# Designing a minibinder for SAMD13

The chemical problem on this helical face of sterile alpha motif domain containing 13 (SAMD13) is that leucines and tyrosines lie among charged side chains. A binder must cover nonpolar surface while accommodating charges that favor water or an oppositely charged partner.

Target sequence: MRGVAEVKEPCSLPMLSVDMENKENGSVGVKNSMENGRPPDPADWAVTDVVNYFRTAGFEEQASAFQEQEIDGKSLLLMTRNDVLTGLQLKLGPALKIYEYHVKPLQSKHLKNNSS

Starting binder, 91 residues: SRRERMLREMREFLREMLEEVRGGEVKDYEELRRLARIAREVREILREIFYEMVREAGKFSPGEARRIRRLLRENAELLDEVEEAIDEKLQ

Modelled complex:
């Protein structure tokens, strides 16, 4: 028996997901956040998480702009008001609502998690 | 101009908001509070455009400046009506 000195089993640890162990925010985060199927800290959101967030918030038409610009959570947290109002080529009304109802609160949530 | 387009869109948005509030379509206290937050943000945007006009007057042709000032006044008047209508519904 030889040959297949494979490193196969290590791959079953696709766990370079060591980062998974760091997901204990379930206990700290508002339990409602965890039920959404995405990380509680917006900074950890992938583009798909961002897009789905806005789709479920009632901004399905506008959510595609976030997909097209490949805006992940880290990018979302860096957006200024002007980036939202003029940078995504959205109509002004929806953009104002997106900024005030979602972007600002998400940025505030992230700031709270990282400062103390 | 970009400022003119934004102000025309804002005027349309404020008109729609005013109709919704006055027409009784917005009766939820939380929704009224959300609209109040939007109104505050709009007022800040109008102030920023006004200060830009004063500080950087040379960047606007006389015709453009007159149209922007007119739009600013129209938006401010609509915004006052929106805020008053919201306040009446909250109290």
């Amino acid at each position: 028996m030889r040959g297949v000195a494979e490193v196969k089993e290590p791959c079953s640890l696709p766990m370079l997901s060591v980062d998974m162990e760091n997901k204990e925010n379930g206990s700290v985060g508002v339990k409602n956040s965890m039920e959404n199927g995405r990380p509680p800290d917006p900074a950890d959101w992938a583009v798909t998480d961002v897009v789905n967030y806005f789709r479920t918030a009632g901004f399905e038409e506008q959510a595609s702009a976030f997909q097209e610009q490949e805006i992940d959570g880290k990018s979302l947290l860096l957006m200024t008001r002007n980036d939202v109002l003029t940078g995504l080529q959205l109509k002004l009304g929806p953009a104002l609502k997106i900024y005030e109802y979602h972007v600002k609160p998400l940025q505030s949530k992230h700031l709270k998690n990282n400062s103390s | 101009s970009r400022r003119e387009r934004m102000l025309r869109e804002m005027r349309e948005f404020l008109r729609e908001m005013l109709e919704e509030v006055r027409g009784g379509e917005v009766k939820d206290y939380e929704e009224l509070r959300r609209l109040a937050r939007i109104a505050r943000e709009v007022r800040e945007i109008l102030r920023e455009i006004f200060y830009e006009m004063v500080r950087e007057a040379g960047k606007f042709s006389p015709g453009e400046a007159r149209r922007i000032r007119r739009l600013l006044r129209e938006n401010a008047e609509l915004l006052d009506e929106v805020e008053e209508a919201i306040d009446e519904k909250l109290q």

Every structure and binding effect here is a computational prediction, with no experimental measurement behind it. All mutations are in the binder. Each mutant is built from and compared with the reference, the best design so far, which is initially the starting binder.

## Mutant 1

Q: What do M6K and F13N do?

A: They are predicted to destabilize the complex greatly. In helix 1, Met6 grazes target Thr86 and Leu92, while Phe13 covers target Gly93, Leu96 and Lys97. The mutant has no reliable binding pose, perhaps because polar replacements cover this surface poorly.

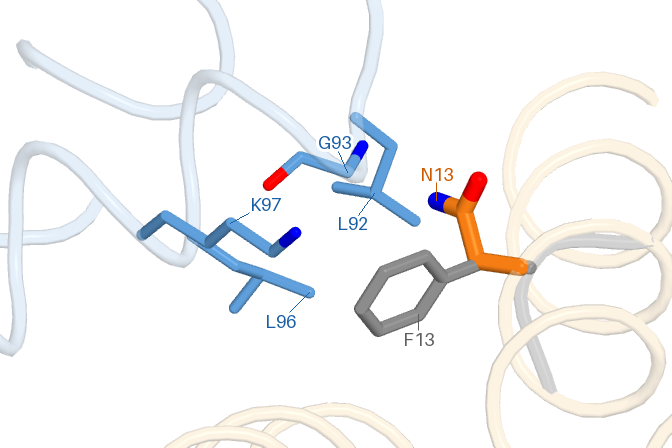
F13N beside target Leu92, Gly93, Leu96 and Lys97, with the old side chain gray, the new one orange and target residues blue. Here and below, any dashes link polar atoms that lie close in one sampled model; the description keeps to bonds found in a majority of the models.

## Mutant 2

Q: How do F13L, I38A and I45E fare?

A: A large reduction in affinity is expected, and no convincing pose emerges. In helix 2, Ile38 rests against target Leu96, Lys97, Glu100 and Tyr101, and Ile45 brushes target Arg81, Leu85 and Leu96. Shrinking both Phe13 and Ile38 probably leaves gaps around target Leu96.

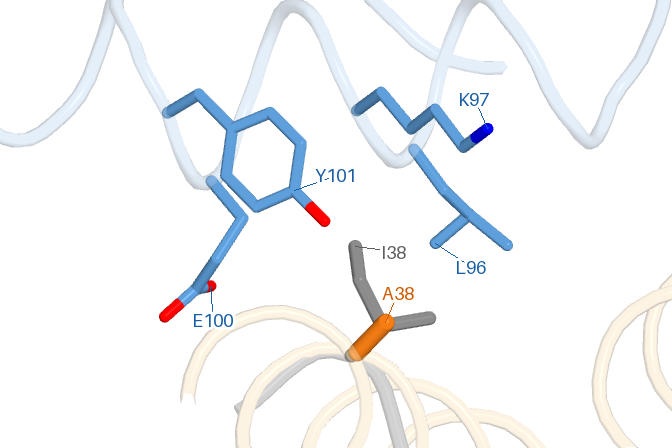
I38A with target Leu96, Lys97, Glu100 and Tyr101.

## Mutant 3

Q: What about L32E, I38A and I45E?

A: The complex is predicted to be strongly destabilized, with its pose uncertain. Keeping Phe13 is not enough here. Leu32, in helix 2, has no steady target contact, though a charge there could disturb the binder's fold.

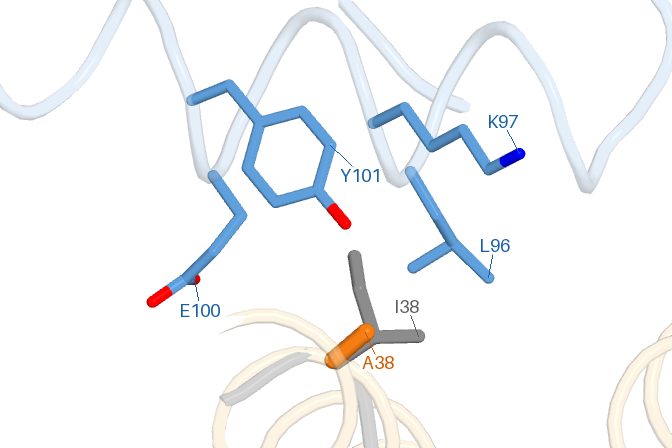
I38A facing target Leu96, Lys97, Glu100 and Tyr101.

## Mutant 4

Q: What follows from L35P, I38Q and E41S?

A: Affinity is expected to fall sharply, and the binder cannot be placed reliably. Proline may disrupt helix 2 where Leu35 skims target Tyr101, and glutamine makes position 38 polar. Serine is also unlikely to replace Glu41's salt bridges to target Arg81 and Lys104.

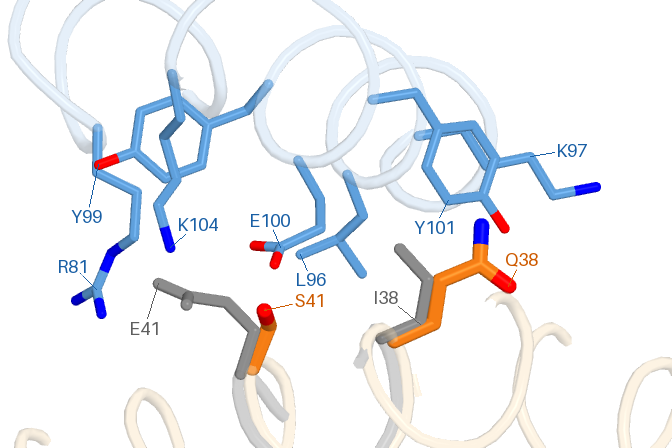
E41S and I38Q near target Arg81, Leu96, Tyr99, Glu100 and Lys104.

## Mutant 5

Q: What is the effect of E9T and R34Y?

A: The pair is predicted to destabilize the complex severely, leaving no trustworthy pose. Glu9, in helix 1, hydrogen-bonds to the backbone of target Leu92, which threonine may be too short to reach. Tyrosine also puts a rigid ring where flexible Arg34, in helix 2, meets target Tyr101.

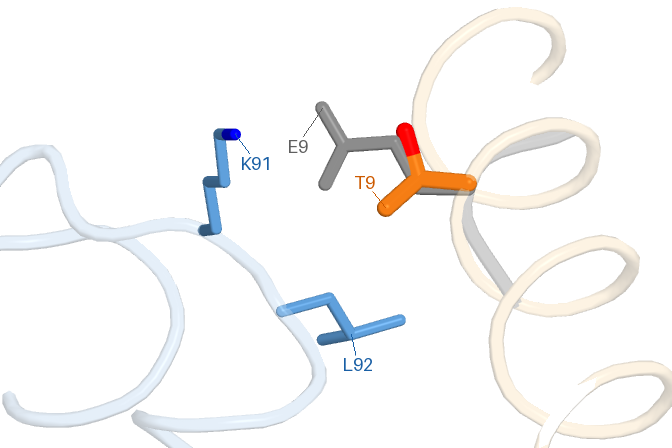
E9T beside target Lys91 and Leu92.

## Mutant 6

Q: How does the binder respond to M10W and E48D?

A: Much lower affinity is expected, with no clear binding arrangement. Met10, in helix 1, lies against target Leu92, where tryptophan may be too bulky. Aspartate keeps the charge of Glu48, in helix 2, but may fall short of its salt-bridge partner, target Arg81.

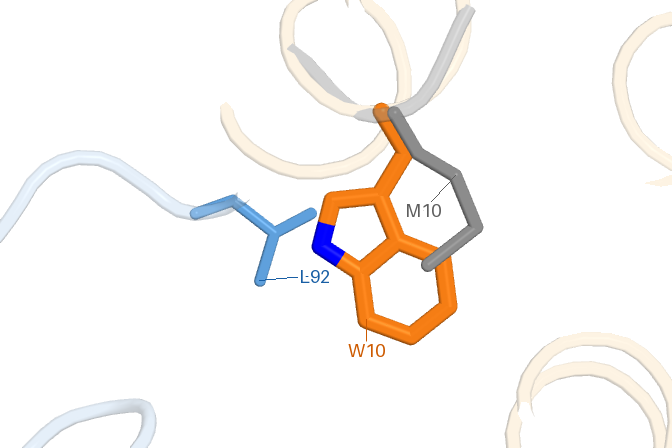
M10W next to target Leu92.

## Mutant 7

Q: What happens with R3V, E25L and I38A?

A: Strong destabilization is predicted, again without a dependable pose. Neither Arg3, in helix 1, nor Glu25, in a loop, steadily touches the target. That makes lost packing at position 38 the likeliest cause.

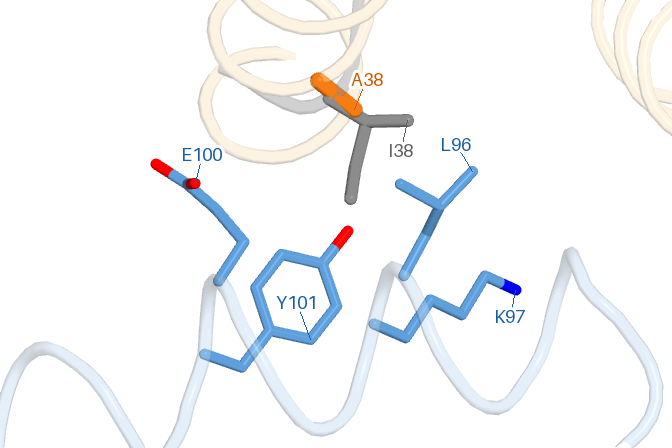
I38A amid target Leu96, Lys97, Glu100 and Tyr101.

## Mutant 8

Q: What comes of R3V, I45E and M53Q?

A: Affinity is expected to stay about the same, so the reference stands. Glu45 forms a salt bridge with target Arg81, while positions 3 and 53 (helix 2) stay off the interface. The pose shifts, and the salt bridge to target Glu100 passes from Arg37 to Arg34. Gains and losses may cancel. This result also strengthens the case against I38A in mutants 2, 3 and 7.

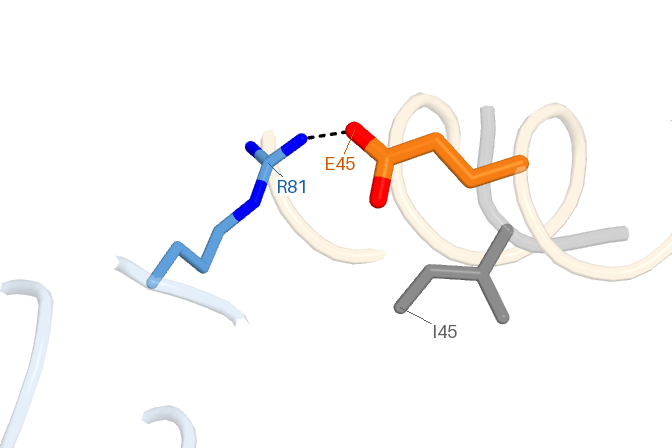
I45E and target Arg81, with the old binder overlaid on the new pose.

## Mutant 9

Q: What do R34K and E88R bring?

A: They are expected to enhance affinity, and this mutant becomes the reference. Lys34 keeps arginine's packing against target Tyr101 and adds a backbone hydrogen bond to it. Position 88, in helix 3, has no steady target contact before or after. The new bond may help, but neither mutation is tested alone.

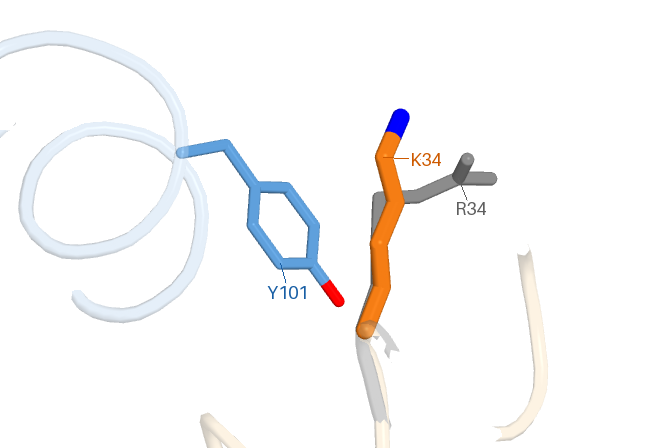
R34K beside target Tyr101.

## Mutant 10

Q: How do E9K, I38L and V42A compare?

A: They are predicted to destabilize the complex substantially. Lys9 still touches target Leu92, and Leu38 keeps isoleucine's partners. In helix 2, Ala42 loses valine's light contact with target Leu96, which Glu41 now meets. These small changes do not explain so large a loss.

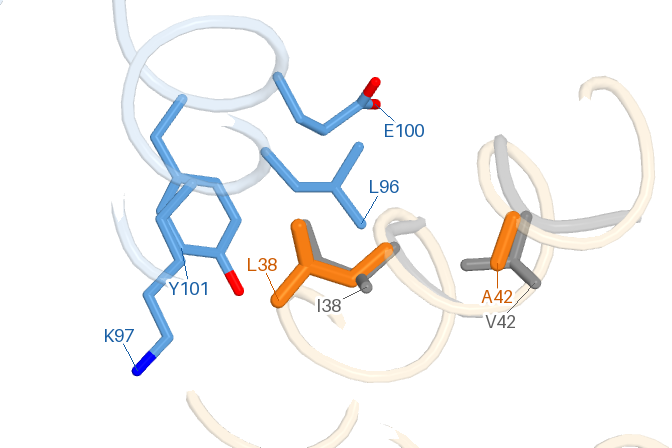
I38L and V42A near target Leu96, Lys97, Glu100 and Tyr101.

## Mutant 11

Q: Where do R2M, E41L and V42I lead?

A: A large enhancement of affinity is expected, making this the new reference. Leu41 gives up salt bridges to target Arg81 and Lys104 and settles against target Leu96 and Tyr99. It also removes a negative charge close to target Glu100. The larger Ile42 packs against target Leu96, while position 2, in helix 1, stays clear of the target.

Better nonpolar coverage and less repulsion plausibly outweigh the lost salt bridges, though the mutations share the credit.

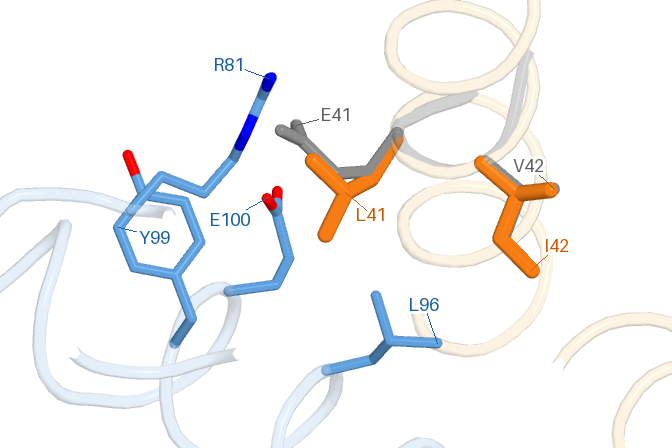
E41L and V42I with target Arg81, Leu96, Tyr99 and Glu100.

## Mutant 12

Q: What do K34R and I38A do?

A: Affinity is expected to drop steeply, and no credible pose is found. Arginine has already occupied position 34 in a well-defined complex, so alanine is the main suspect. The added bulk at 41 and 42 apparently cannot make up for it.

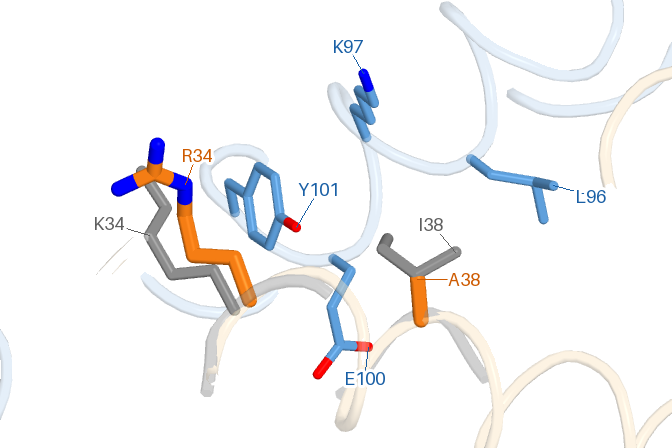
I38A and K34R near target Leu96, Lys97, Glu100 and Tyr101.

## Mutant 13

Q: What results from K34R, I45E and A76R?

A: The prediction is a much less stable complex. Glu45 pairs with target Arg81 and touches target Leu85, but Arg34 lacks the hydrogen bond to target Tyr101. Arg37 loses its bond to the backbone of target Glu100, and Glu9 its packing on target Leu92. Position 76, in helix 3, makes no steady contact. The new salt bridge may not repay these scattered losses.

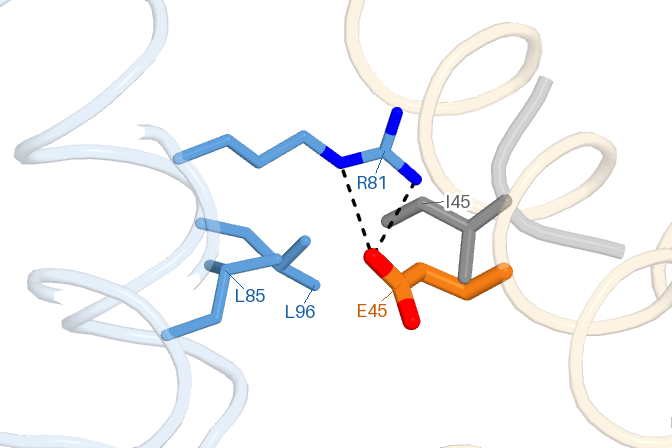
I45E with target Arg81, Leu85 and Leu96.

## Mutant 14

Q: How do M10I, R37I and I38Y fare?

A: They are expected to reduce affinity greatly, and the pose becomes unreliable. Isoleucine cannot reproduce the salt bridge and hydrogen bond from Arg37, in helix 2, to target Glu100. Tyr38 may crowd its site, and branched Ile10 may fit target Leu92 less well than methionine.

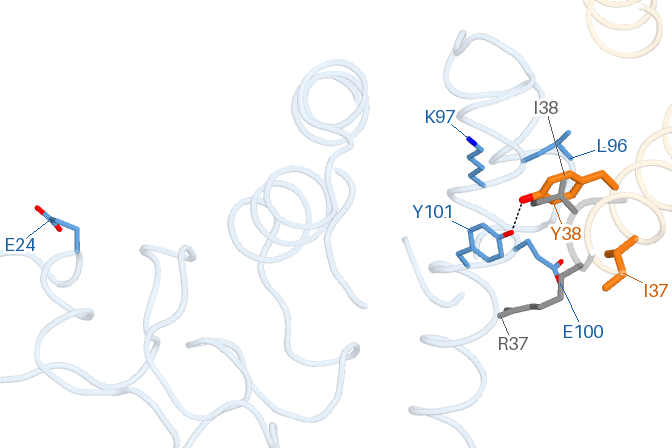
I38Y and R37I near target Leu96, Lys97, Glu100 and Tyr101.

## Mutant 15

Q: What about K34G, L35A and L41I?

A: A large destabilization is predicted. The pose shifts, Gly34 and Ala35 only graze target Tyr101, and Arg37 loses its hydrogen bond to target Glu100. Ile41 keeps target Tyr99 but trades target Leu96 for Glu100. Both the changed branching and glycine's tendency to loosen helices could contribute.

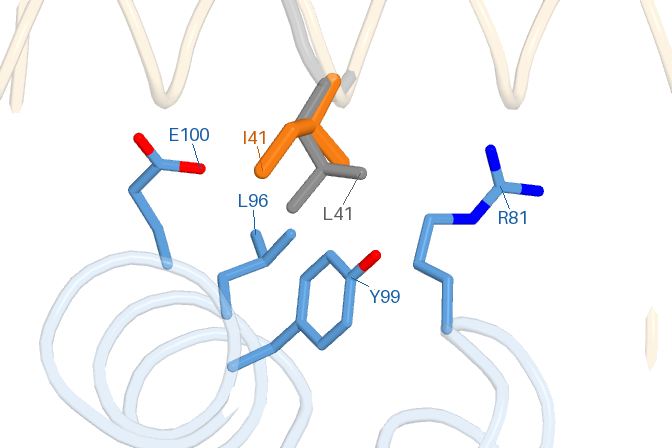
L41I with target Arg81, Leu96, Tyr99 and Glu100.

## Mutant 16

Q: What is the effect of E25K and I38L?

A: Little change in affinity is expected, and the reference is kept. Leu38 meets the same target residues as isoleucine, and loop position 25 remains off the interface. A similar nonpolar side chain seems acceptable, which points toward E9K or V42A in mutant 10, although that background differs.

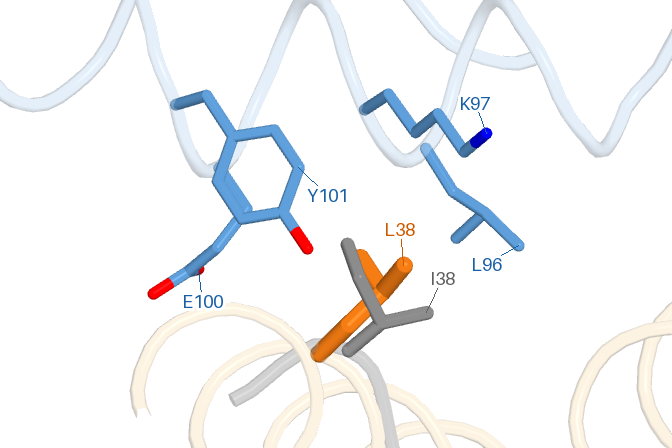
I38L against target Leu96, Lys97, Glu100 and Tyr101.

## Mutant 17

Q: What follows from R8E, K34R and A76E?

A: Predicted stability is essentially unchanged, so the reference stays. Positions 8 (helix 1) and 76 have no steady target contact. Here Arg34 keeps both the packing and the backbone hydrogen bond with target Tyr101, so that bond does not require lysine.

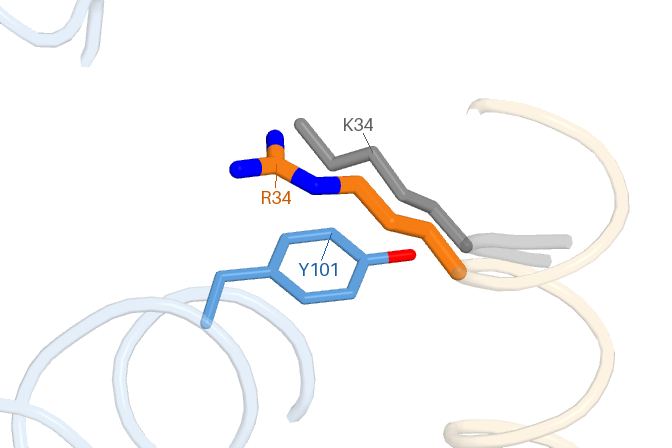
K34R next to target Tyr101.

## Mutant 18

Q: What happens with G23N, K34R and L41E?

A: This combination is expected to reduce affinity sharply. Glu41 regains salt bridges to target Arg81 and Lys104, but leaves target Leu96 and sits close to the like charge of target Glu100. The hydrogen bonds from positions 34 and 37 are lost, while position 23, in helix 1, stays clear of the target. Since mutant 17 tolerates K34R, L41E is the likeliest cause.

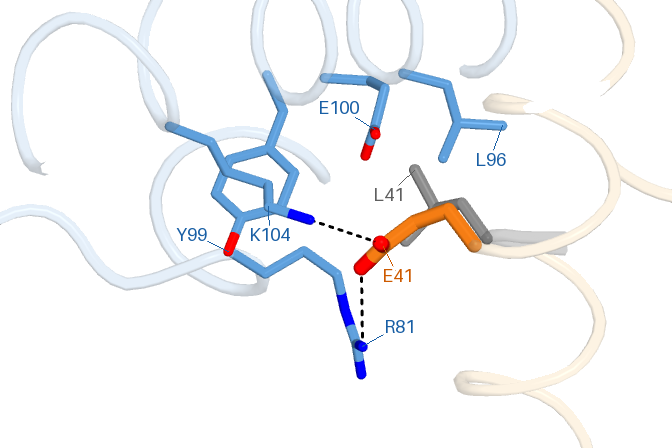
L41E with target Arg81, Leu96, Tyr99, Glu100 and Lys104.

## What this target wants

The best design is mutant 11, carrying R2M, R34K, E41L, V42I and E88R. Its interface is modelled with confidence, and its predicted affinity is far above the starting binder's.

Final sequence: SMRERMLREMREFLREMLEEVRGGEVKDYEELRKLARIARLIREILREIFYEMVREAGKFSPGEARRIRRLLRENAELLDEVEEAIDRKLQ

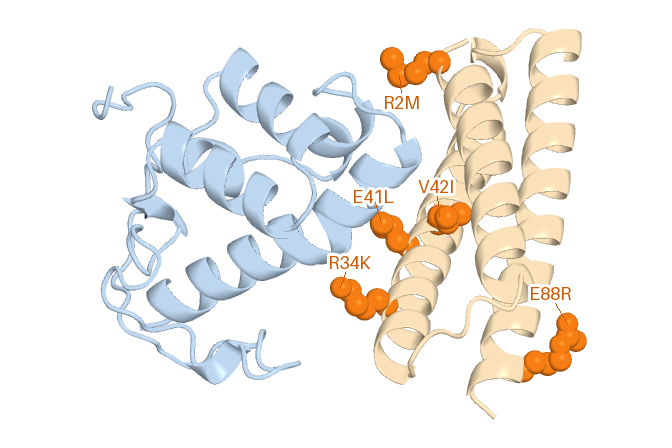
The final complex, with the target pale blue, the binder pale orange and side chains that differ from the start as orange spheres.

The predictions favor a nonpolar cluster around target Leu96: Phe13, isoleucine or leucine at 38, Leu41 and Ile42. Around it, they favor keeping Glu9 and Met10 at target Leu92, lysine or arginine at 34 beside target Tyr101, Arg37 paired with target Glu100, and Glu48 paired with target Arg81. Most of these preferences rest on combined mutations.

The clearest choices to avoid are alanine at 38 and glutamate at 41. The predictions also argue against proline or glycine at binder positions 34 and 35, and against giving up nonpolar packing for extra salt bridges.